The binder covered a mixed patch on the bacterial protein Cysteine-rich CPCC: strands bearing two tyrosines, an isoleucine and a glutamate, bordered by a glycine-containing loop and scattered acidic side chains. All structures and effects on binding described here were computed, not measured.

Target sequence: MFYPCPCCGYLTRIEEEHGTYGICPVCYWEDDELQYREPDLPGGANDESLNEARVHFKKCGACAPMFVNDVRKPLPDEIPINNKK

Starting antibody Fv, numbered sequentially along each chain: VH: DVQLQESGPSLVKPSQTLSLTCSVTGDSIRNGGWSWIRKFPGNRLEYMGYVKLFGHTKYNPSLKSRISITRDTSKNQYYLDLNSVTTEDTATYYCANRSLKYWGQGTLVTVSA VL: DIVLTQSPATLSVTPGNSVSLSCRASQSISLYVHWYQQKSHESPRLLIKYTSKSVSGIPSRFSGSGSGTDFTLSINSVETEDFGMYFCQQNRSSIMTFGGGTKLEIK

Predicted structure:
Amino acid sequence: MFYPCPCCGYLTRIEEEHGTYGICPVCYWEDDELQYREPDLPGGANDESLNEARVHFKKCGACAPMFVNDVRKPLPDEIPINNKK
Amino acid sequence: DVQLQESGPSLVKPSQTLSLTCSVTGDSIRNGGWSWIRKFPGNRLEYMGYVKLFGHTKYNPSLKSRISITRDTSKNQYYLDLNSVTTEDTATYYCANRSLKYWGQGTLVTVSA
Amino acid sequence: DIVLTQSPATLSVTPGNSVSLSCRASQSISLYVHWYQQKSHESPRLLIKYTSKSVSGIPSRFSGSGSGTDFTLSINSVETEDFGMYFCQQNRSSIMTFGGGTKLEIK
Repeated sequence: MFYPCPCCGYLTRIEEEHGTYGICPVCYWEDDELQYREPDLPGGANDESLNEARVHFKKCGACAPMFVNDVRKPLPDEIPINNKK
Repeated sequence: DVQLQESGPSLVKPSQTLSLTCSVTGDSIRNGGWSWIRKFPGNRLEYMGYVKLFGHTKYNPSLKSRISITRDTSKNQYYLDLNSVTTEDTATYYCANRSLKYWGQGTLVTVSA
Repeated sequence: DIVLTQSPATLSVTPGNSVSLSCRASQSISLYVHWYQQKSHESPRLLIKYTSKSVSGIPSRFSGSGSGTDFTLSINSVETEDFGMYFCQQNRSSIMTFGGGTKLEIK
């Protein structure tokens, strides 16, 4: 069972708890507990706040533009299927 | 449970390269960040740097010209290379995860002629 | 670099009494302070994360407080197994730093 990344929403996390410092391979978000609890908090594991990273992901496909050439598209089993189309 | 274990030589001569291995069990190192820390005689702790996803690294500026941290995900290991050592590099070296929650047991490396 | 200054350097206490250990940062680090215990011949053990958050398996007599630049580890009713070194650590920056440590010893 994988869990959604708070930045991109894809199922890239192994553990349910946040704050593990795991790094999402789809968007590069690093799992910082304080940035998760306070989504407008910048600077920590990630320079951007969670809300800023979410905006970047929608625009360019990574939590910050500098990572767009490092990250990858989600694998089929990383795409949530909880809703009918 | 994540477990980390340092291995490598306990004695290195000045001007040589100190090379250590951290073996990680209980989790894959692929999507994480992995650190090296050292404790000098006198109990001072120094964060040396990390390697993380895609092989990205960050090093303590005091060590930047001498340090290399690399990883091998197929062996679930990561490595420290510290070049041009002096007796001031004598310390206990620890591997640890990025959050510093999980630590190895530590290995004493003595730099001596 | 973010410098963490711990005080006192040595703290002598009779078991059963309570103590507070100080950590001050050279600049604001929000709540990005963590506390470690290290006994002789052991690796550091995480006691408190993010200033005040409890860690599974750590006795409740350990607690943390503070914010910004001033942080405190409190040990309520010190026990004989609590003697050893205590370090604060910040991860506000990607190159983490440690305080110089406080030695807790029997009075």

At the start, heavy-chain Lys52 and Arg98 both formed salt bridges with target Glu30, and CDR-H2 lay against target Ile23 and Tyr28. The light chain covered the region around target Glu33, Leu34 and Gly43. Each mutant was built on, and compared with, the best design so far, called the template.

Heavy-chain L53I with light-chain L31V was predicted to weaken binding greatly. Heavy-chain Leu53 had rested against target Ile23, Pro25 and Tyr28, while light-chain Leu31 only grazed target Leu34. The mutant could not be placed reliably, so contacts did not explain the cost of these conservative changes.

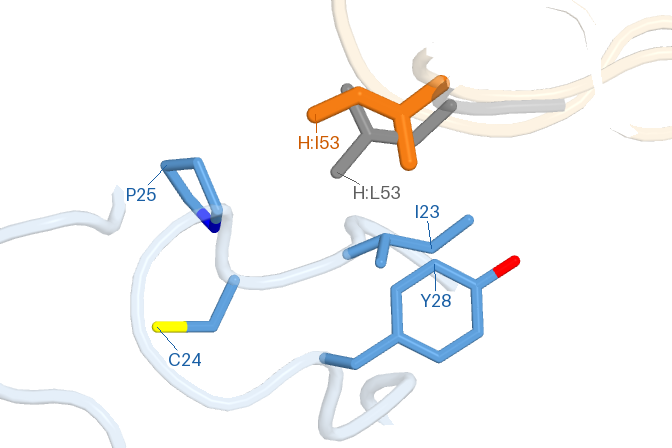
Heavy-chain L53I laid onto the template's pose, with the old side chain gray, the new one orange, and target Ile23, Pro25 and Tyr28 blue. These views use one predicted model apiece and draw its polar contacts as dashes; some don't hold up in repeat predictions, and the text doesn't count them.

Heavy-chain F54S with light-chain R92I was expected to hurt badly. The serine hydrogen-bonded to target Tyr28 but lost the ring's contact with target Val71, and the isoleucine gave up a hydrogen bond to the backbone of target Gly43. Heavy-chain contacts with target Ile23 and Pro25 also loosened, and either change could have been responsible.

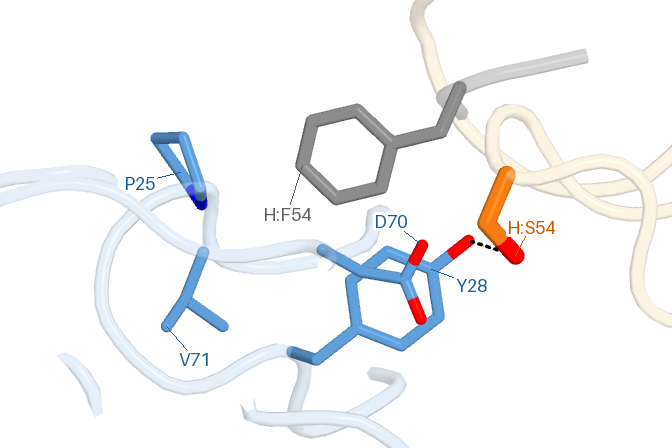
Heavy-chain F54S beside target Tyr28, Asp70 and Val71.

The heavy-chain pair K52F and L53S was predicted to be strongly deleterious. No trustworthy complex emerged, but phenylalanine could not have replaced the lysine's salt bridge with target Glu30, and serine offered less nonpolar surface to target Ile23 and Tyr28.

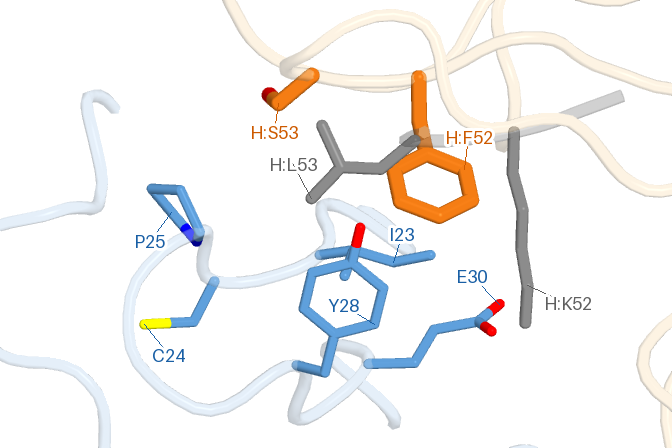
Heavy-chain K52F and L53S near target Ile23, Tyr28 and Glu30.

Heavy-chain L53P was predicted to strengthen binding and entered the template. Proline kept the contact with target Ile23, gave up packing against target Pro25 and Tyr28, and hydrogen-bonded to that tyrosine through its backbone. Heavy-chain His56 gained a hydrogen bond to target Asp70, although heavy-chain Asn31 and Phe54 lost contacts. The rigid ring may have favored a loop shape suited to this surface.

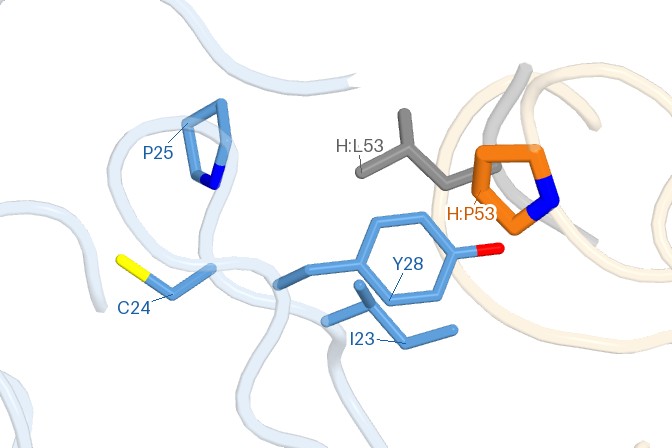
Heavy-chain L53P with target Ile23, Pro25 and Tyr28.

Together, heavy-chain K58Y and R98K were expected to hurt. The tyrosine lost only a marginal contact with target Asp47. The new lysine preserved the salt bridge to target Glu30 but not the arginine's packing against target Tyr21, hinting that charge alone was insufficient, though neither change was isolated.

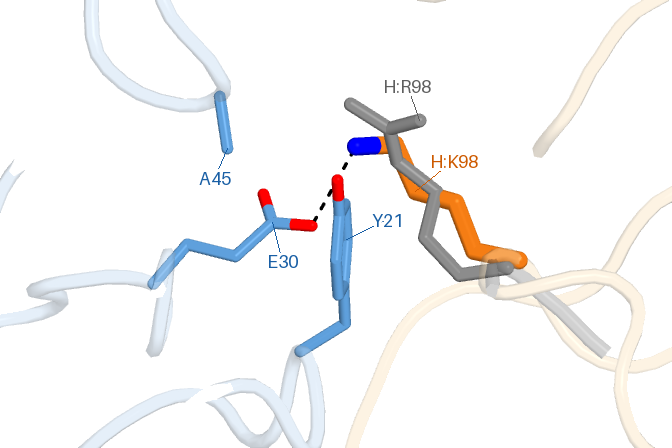
Heavy-chain R98K near target Tyr21 and Glu30.

Light-chain Y32R with R92H was predicted to be deleterious. The new arginine turned a hydrogen bond with target Asp32 into a salt bridge, but lost the tyrosine's packing against target Leu41 and Gly44. The histidine dropped the template's hydrogen bonds to the backbone of target Pro42 and Gly44. The added charge pair apparently did not repay these losses.

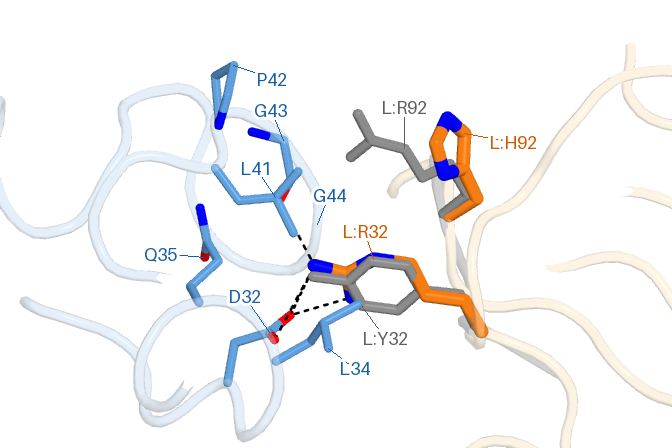
Light-chain Y32R and R92H among target Asp32, Leu34, Pro42 and Gly44.

Light-chain Y32D with S94G was predicted to be beneficial, and both were carried forward. Of the tyrosine's contacts, aspartate kept only target Leu34, while the glycine formed a backbone-to-backbone hydrogen bond with target Gly43 where serine had made no lasting contact. Heavy-chain Tyr50 and Lys58 gained hydrogen bonds to target Glu30 and Gly44, respectively. Smaller side chains perhaps let both chains settle closer.

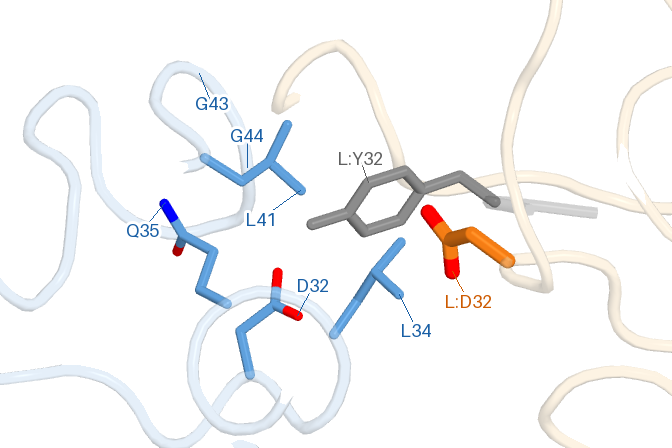
Light-chain Y32D beside target Asp32, Leu34 and Leu41.

On its own, heavy-chain F54L was predicted to weaken binding. Leucine still touched target Asp70 and added packing and a backbone hydrogen bond with target Tyr28, but heavy-chain Pro53 lost its own bond to that tyrosine. This exchange did not clearly account for the result.

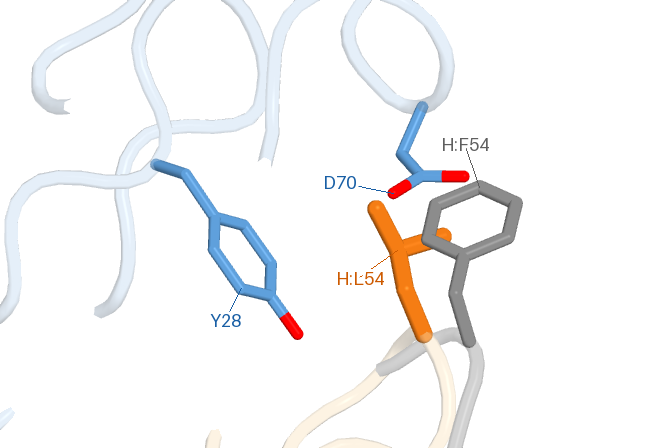
Heavy-chain F54L with target Tyr28 and Asp70.

Combining heavy-chain Y50W with light-chain I29P was expected to hurt severely. Tryptophan stayed against target Glu30 without the tyrosine's hydrogen bond, and light-chain position 29 had no stable target contact before or after. Light-chain Asp32 came close to the like-charged target Asp32. The bulkier ring or a proline-distorted CDR-L1 may have shifted the interface.

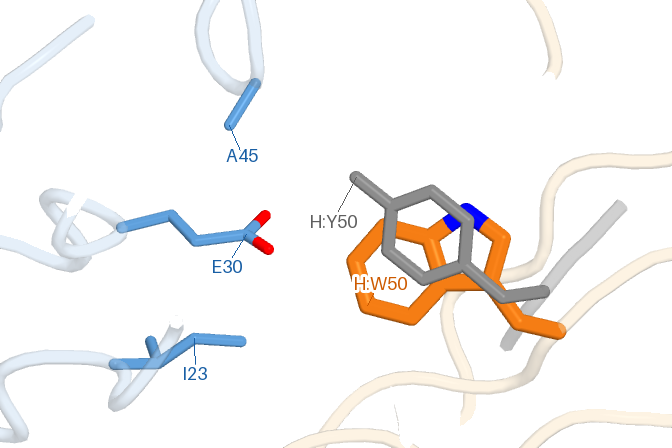
Heavy-chain Y50W near target Ile23, Glu30 and Ala45.

The mutant carrying heavy-chain K52Y and K58W was predicted to weaken binding sharply. In the template, these lysines had paired with target Glu30 and Asp47, and the second had also bonded to the backbone of target Gly44 and Ala45. No dependable pose was found, but large neutral rings plausibly suited these acidic sites poorly.

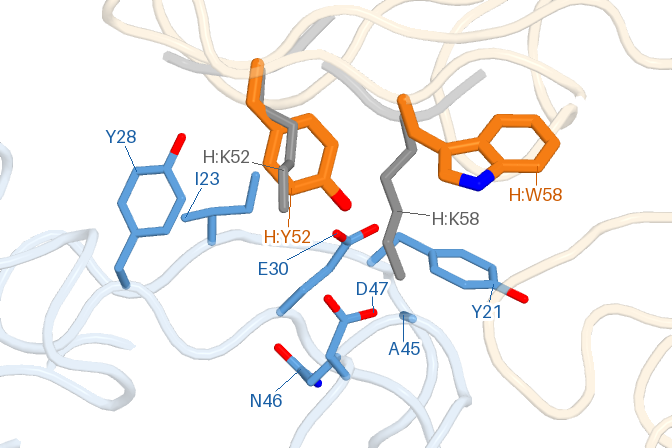
Heavy-chain K52Y and K58W laid onto the template's pose, near target Tyr28, Glu30 and Asp47.

The charge reversal light-chain K53E was predicted to be deleterious. Lysine had formed a salt bridge with target Glu33 while sitting near target Arg37; glutamate paired with the arginine and faced the like-charged glutamate instead. On this largely acidic surface, the positive side chain seemed the better compromise.

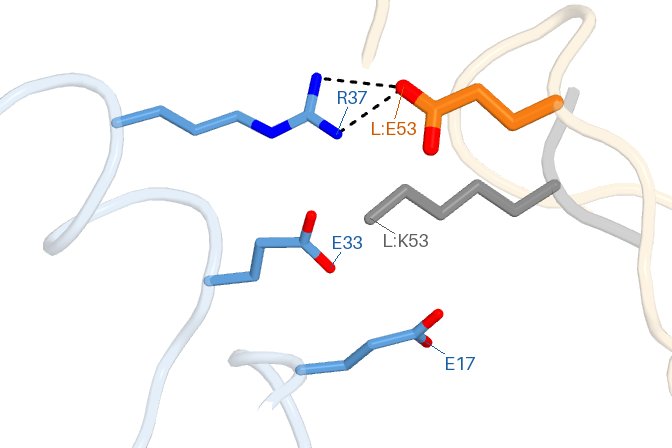
Light-chain K53E among target Glu17, Glu33 and Arg37.

Heavy-chain F54L, this time with light-chain L31S, was expected to hurt. The serine made a new hydrogen bond to target Arg37, while the leucine again took over the backbone bond to target Tyr28 from heavy-chain Pro53. The added polar contact evidently did not rescue the leucine.

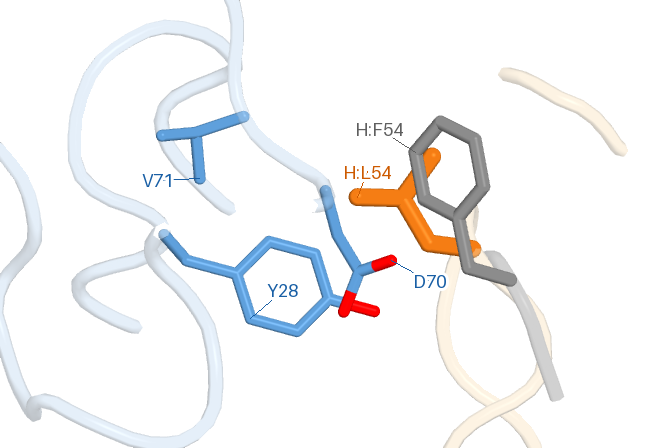
Heavy-chain F54L beside target Tyr28, Asp70 and Val71.

Light-chain Y50W was predicted to be neutral and was not kept. Tyrosine had leaned on target Glu33; tryptophan also hydrogen-bonded to it and reached target Leu34 and Arg37. Light-chain Asp32 lost its contact with target Leu34, possibly offsetting the gain.

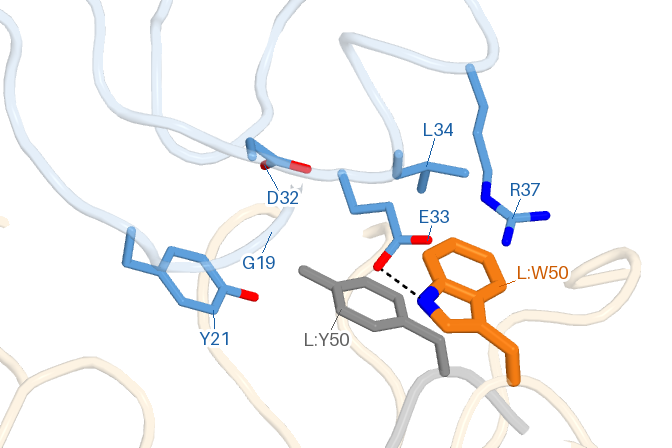
Light-chain Y50W with target Glu33, Leu34 and Arg37.

Heavy-chain R98G with light-chain G94M was predicted to be highly deleterious. Removing the arginine eliminated a salt bridge to target Glu30 and most of its contact with target Tyr21, while methionine lost the glycine's backbone bond to target Gly43. Both losses may have contributed.

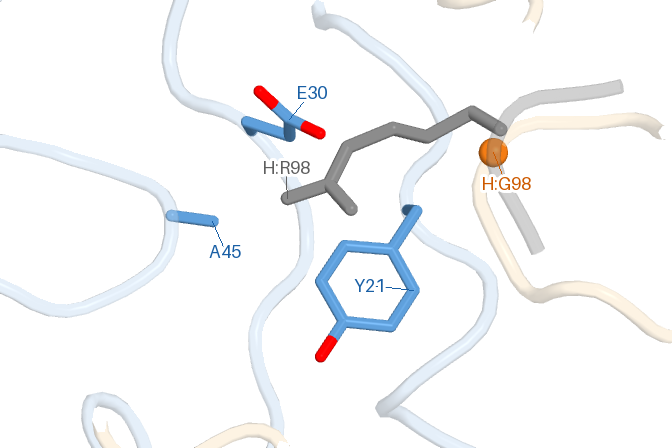
Heavy-chain R98G near target Tyr21 and Glu30.

Heavy-chain Y50V and light-chain K49A were expected to leave binding about unchanged, so the template stood. Valine lost the hydrogen bond and packing with target Glu30, alanine lost a framework salt bridge to target Glu17, and heavy-chain Lys58 let go of the target backbone. These contacts therefore looked dispensable, unless new packing of heavy-chain Pro53 against target Tyr28 compensated.

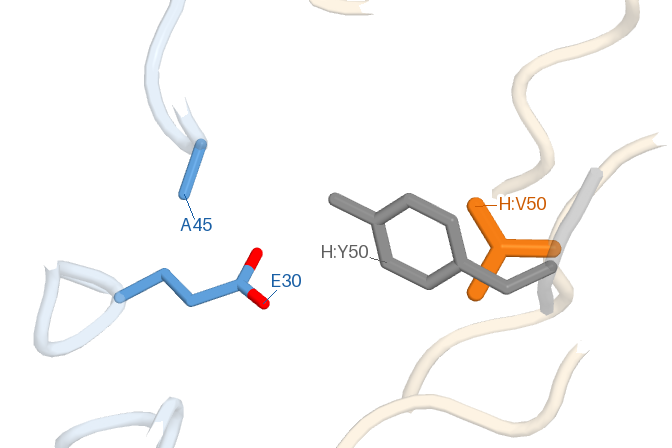
Heavy-chain Y50V beside target Glu30 and Ala45.

The single change heavy-chain R98N was predicted to weaken binding. Short, neutral asparagine merely brushed target Tyr21 and Glu30, and heavy-chain Tyr50 also disengaged from that glutamate. Arginine probably suited the site because its long, flat-ended side chain could meet the ring and the charge at once.

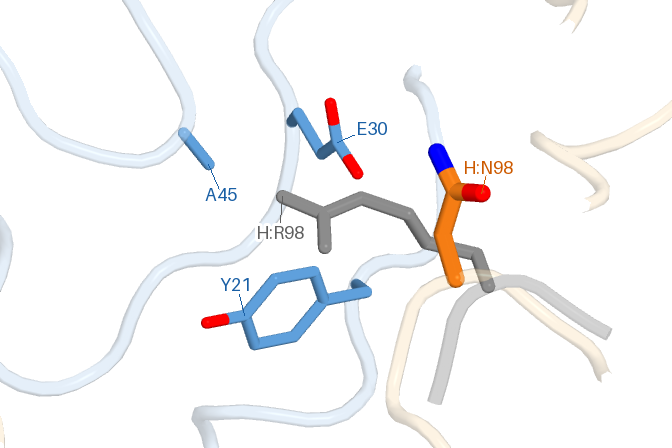
Heavy-chain R98N with target Tyr21 and Glu30.

Heavy-chain P53I plus S99D was expected to hurt greatly. Isoleucine kept the proline's contacts and added packing against target Tyr28, and aspartate lay more firmly against target Tyr21 than serine had. The contacts explained little; lost loop rigidity or an extra negative charge facing an acidic target were possible causes.

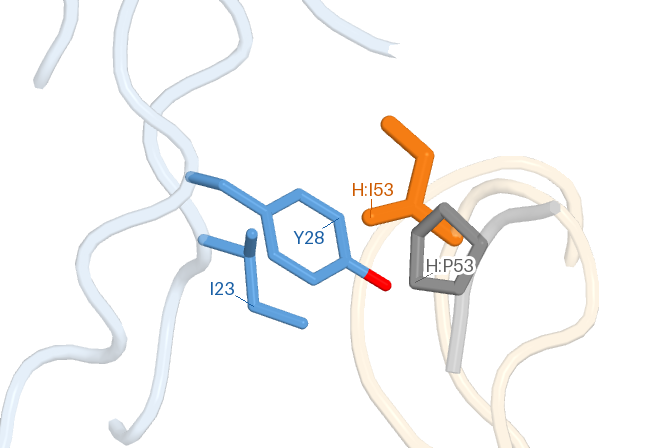
Heavy-chain P53I beside target Ile23 and Tyr28.

Light-chain S30K with R92K was expected to help, and this mutant became the template. Light-chain Lys30 formed a salt bridge with target Glu38, which serine had scarcely reached. Light-chain Arg92 had held that same glutamate and touched target Leu34 and Leu41, whereas its replacement made no persistent contact. The bridge may have been better placed on CDR-L1, though neither change was tested alone.

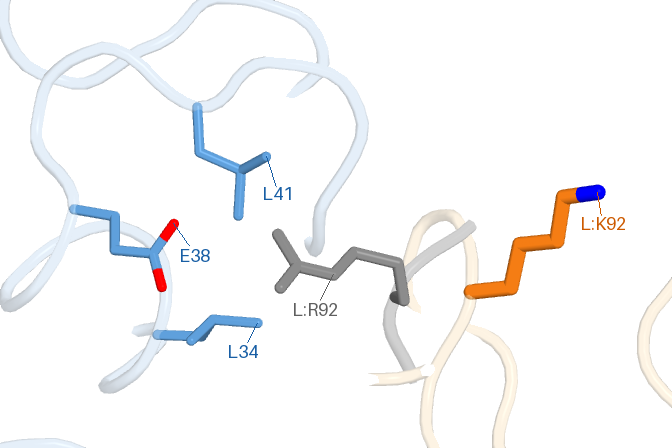
Light-chain R92K near target Leu34, Glu38 and Leu41.

The best design overall combined heavy-chain L53P with light-chain S30K, Y32D, R92K and S94G. Together these were predicted to strengthen binding greatly over the start, and the interface was modelled with confidence.

Final sequence: VH: DVQLQESGPSLVKPSQTLSLTCSVTGDSIRNGGWSWIRKFPGNRLEYMGYVKPFGHTKYNPSLKSRISITRDTSKNQYYLDLNSVTTEDTATYYCANRSLKYWGQGTLVTVSA VL: DIVLTQSPATLSVTPGNSVSLSCRASQSIKLDVHWYQQKSHESPRLLIKYTSKSVSGIPSRFSGSGSGTDFTLSINSVETEDFGMYFCQQNKSGIMTFGGGTKLEIK

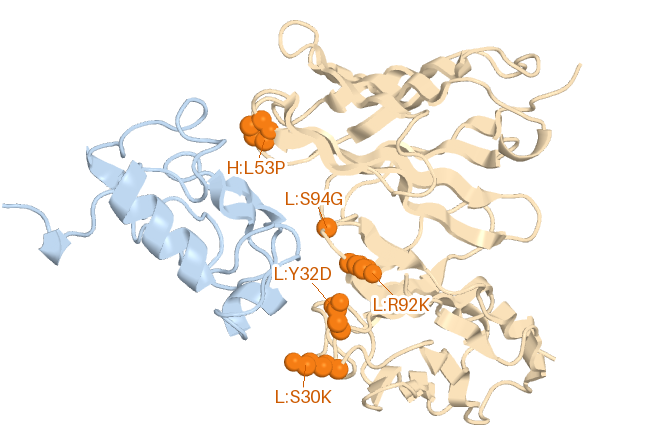
The whole final complex, with the target pale blue, the binder pale orange and side chains that differ from the start as orange spheres.

Overall, the predictions favored positive side chains facing this target's acids: heavy-chain Lys52 and Arg98 at target Glu30, heavy-chain Lys58 at target Asp47, light-chain Lys53 at target Glu33 and light-chain Lys30 at target Glu38. Single changes directly supported light-chain Lys53 and heavy-chain Arg98, which also covered target Tyr21. Over target Ile23, Tyr28 and Asp70, the preferred heavy-chain loop had a rigid proline at position 53 and an aromatic phenylalanine at 54, alongside the unvaried His56. In the light chain, the smaller Asp32 and Gly94 were favored as a pair, with the CDR-L3 backbone bonding to target Gly43 and Gly44.

The predictions argued against removing or reversing those positive charges, and against pairs of changes that put bulkier rings at heavy-chain positions 50, 52 or 58. Extra contacts alone were a poor guide, since several mutants gained them without any predicted gain in binding.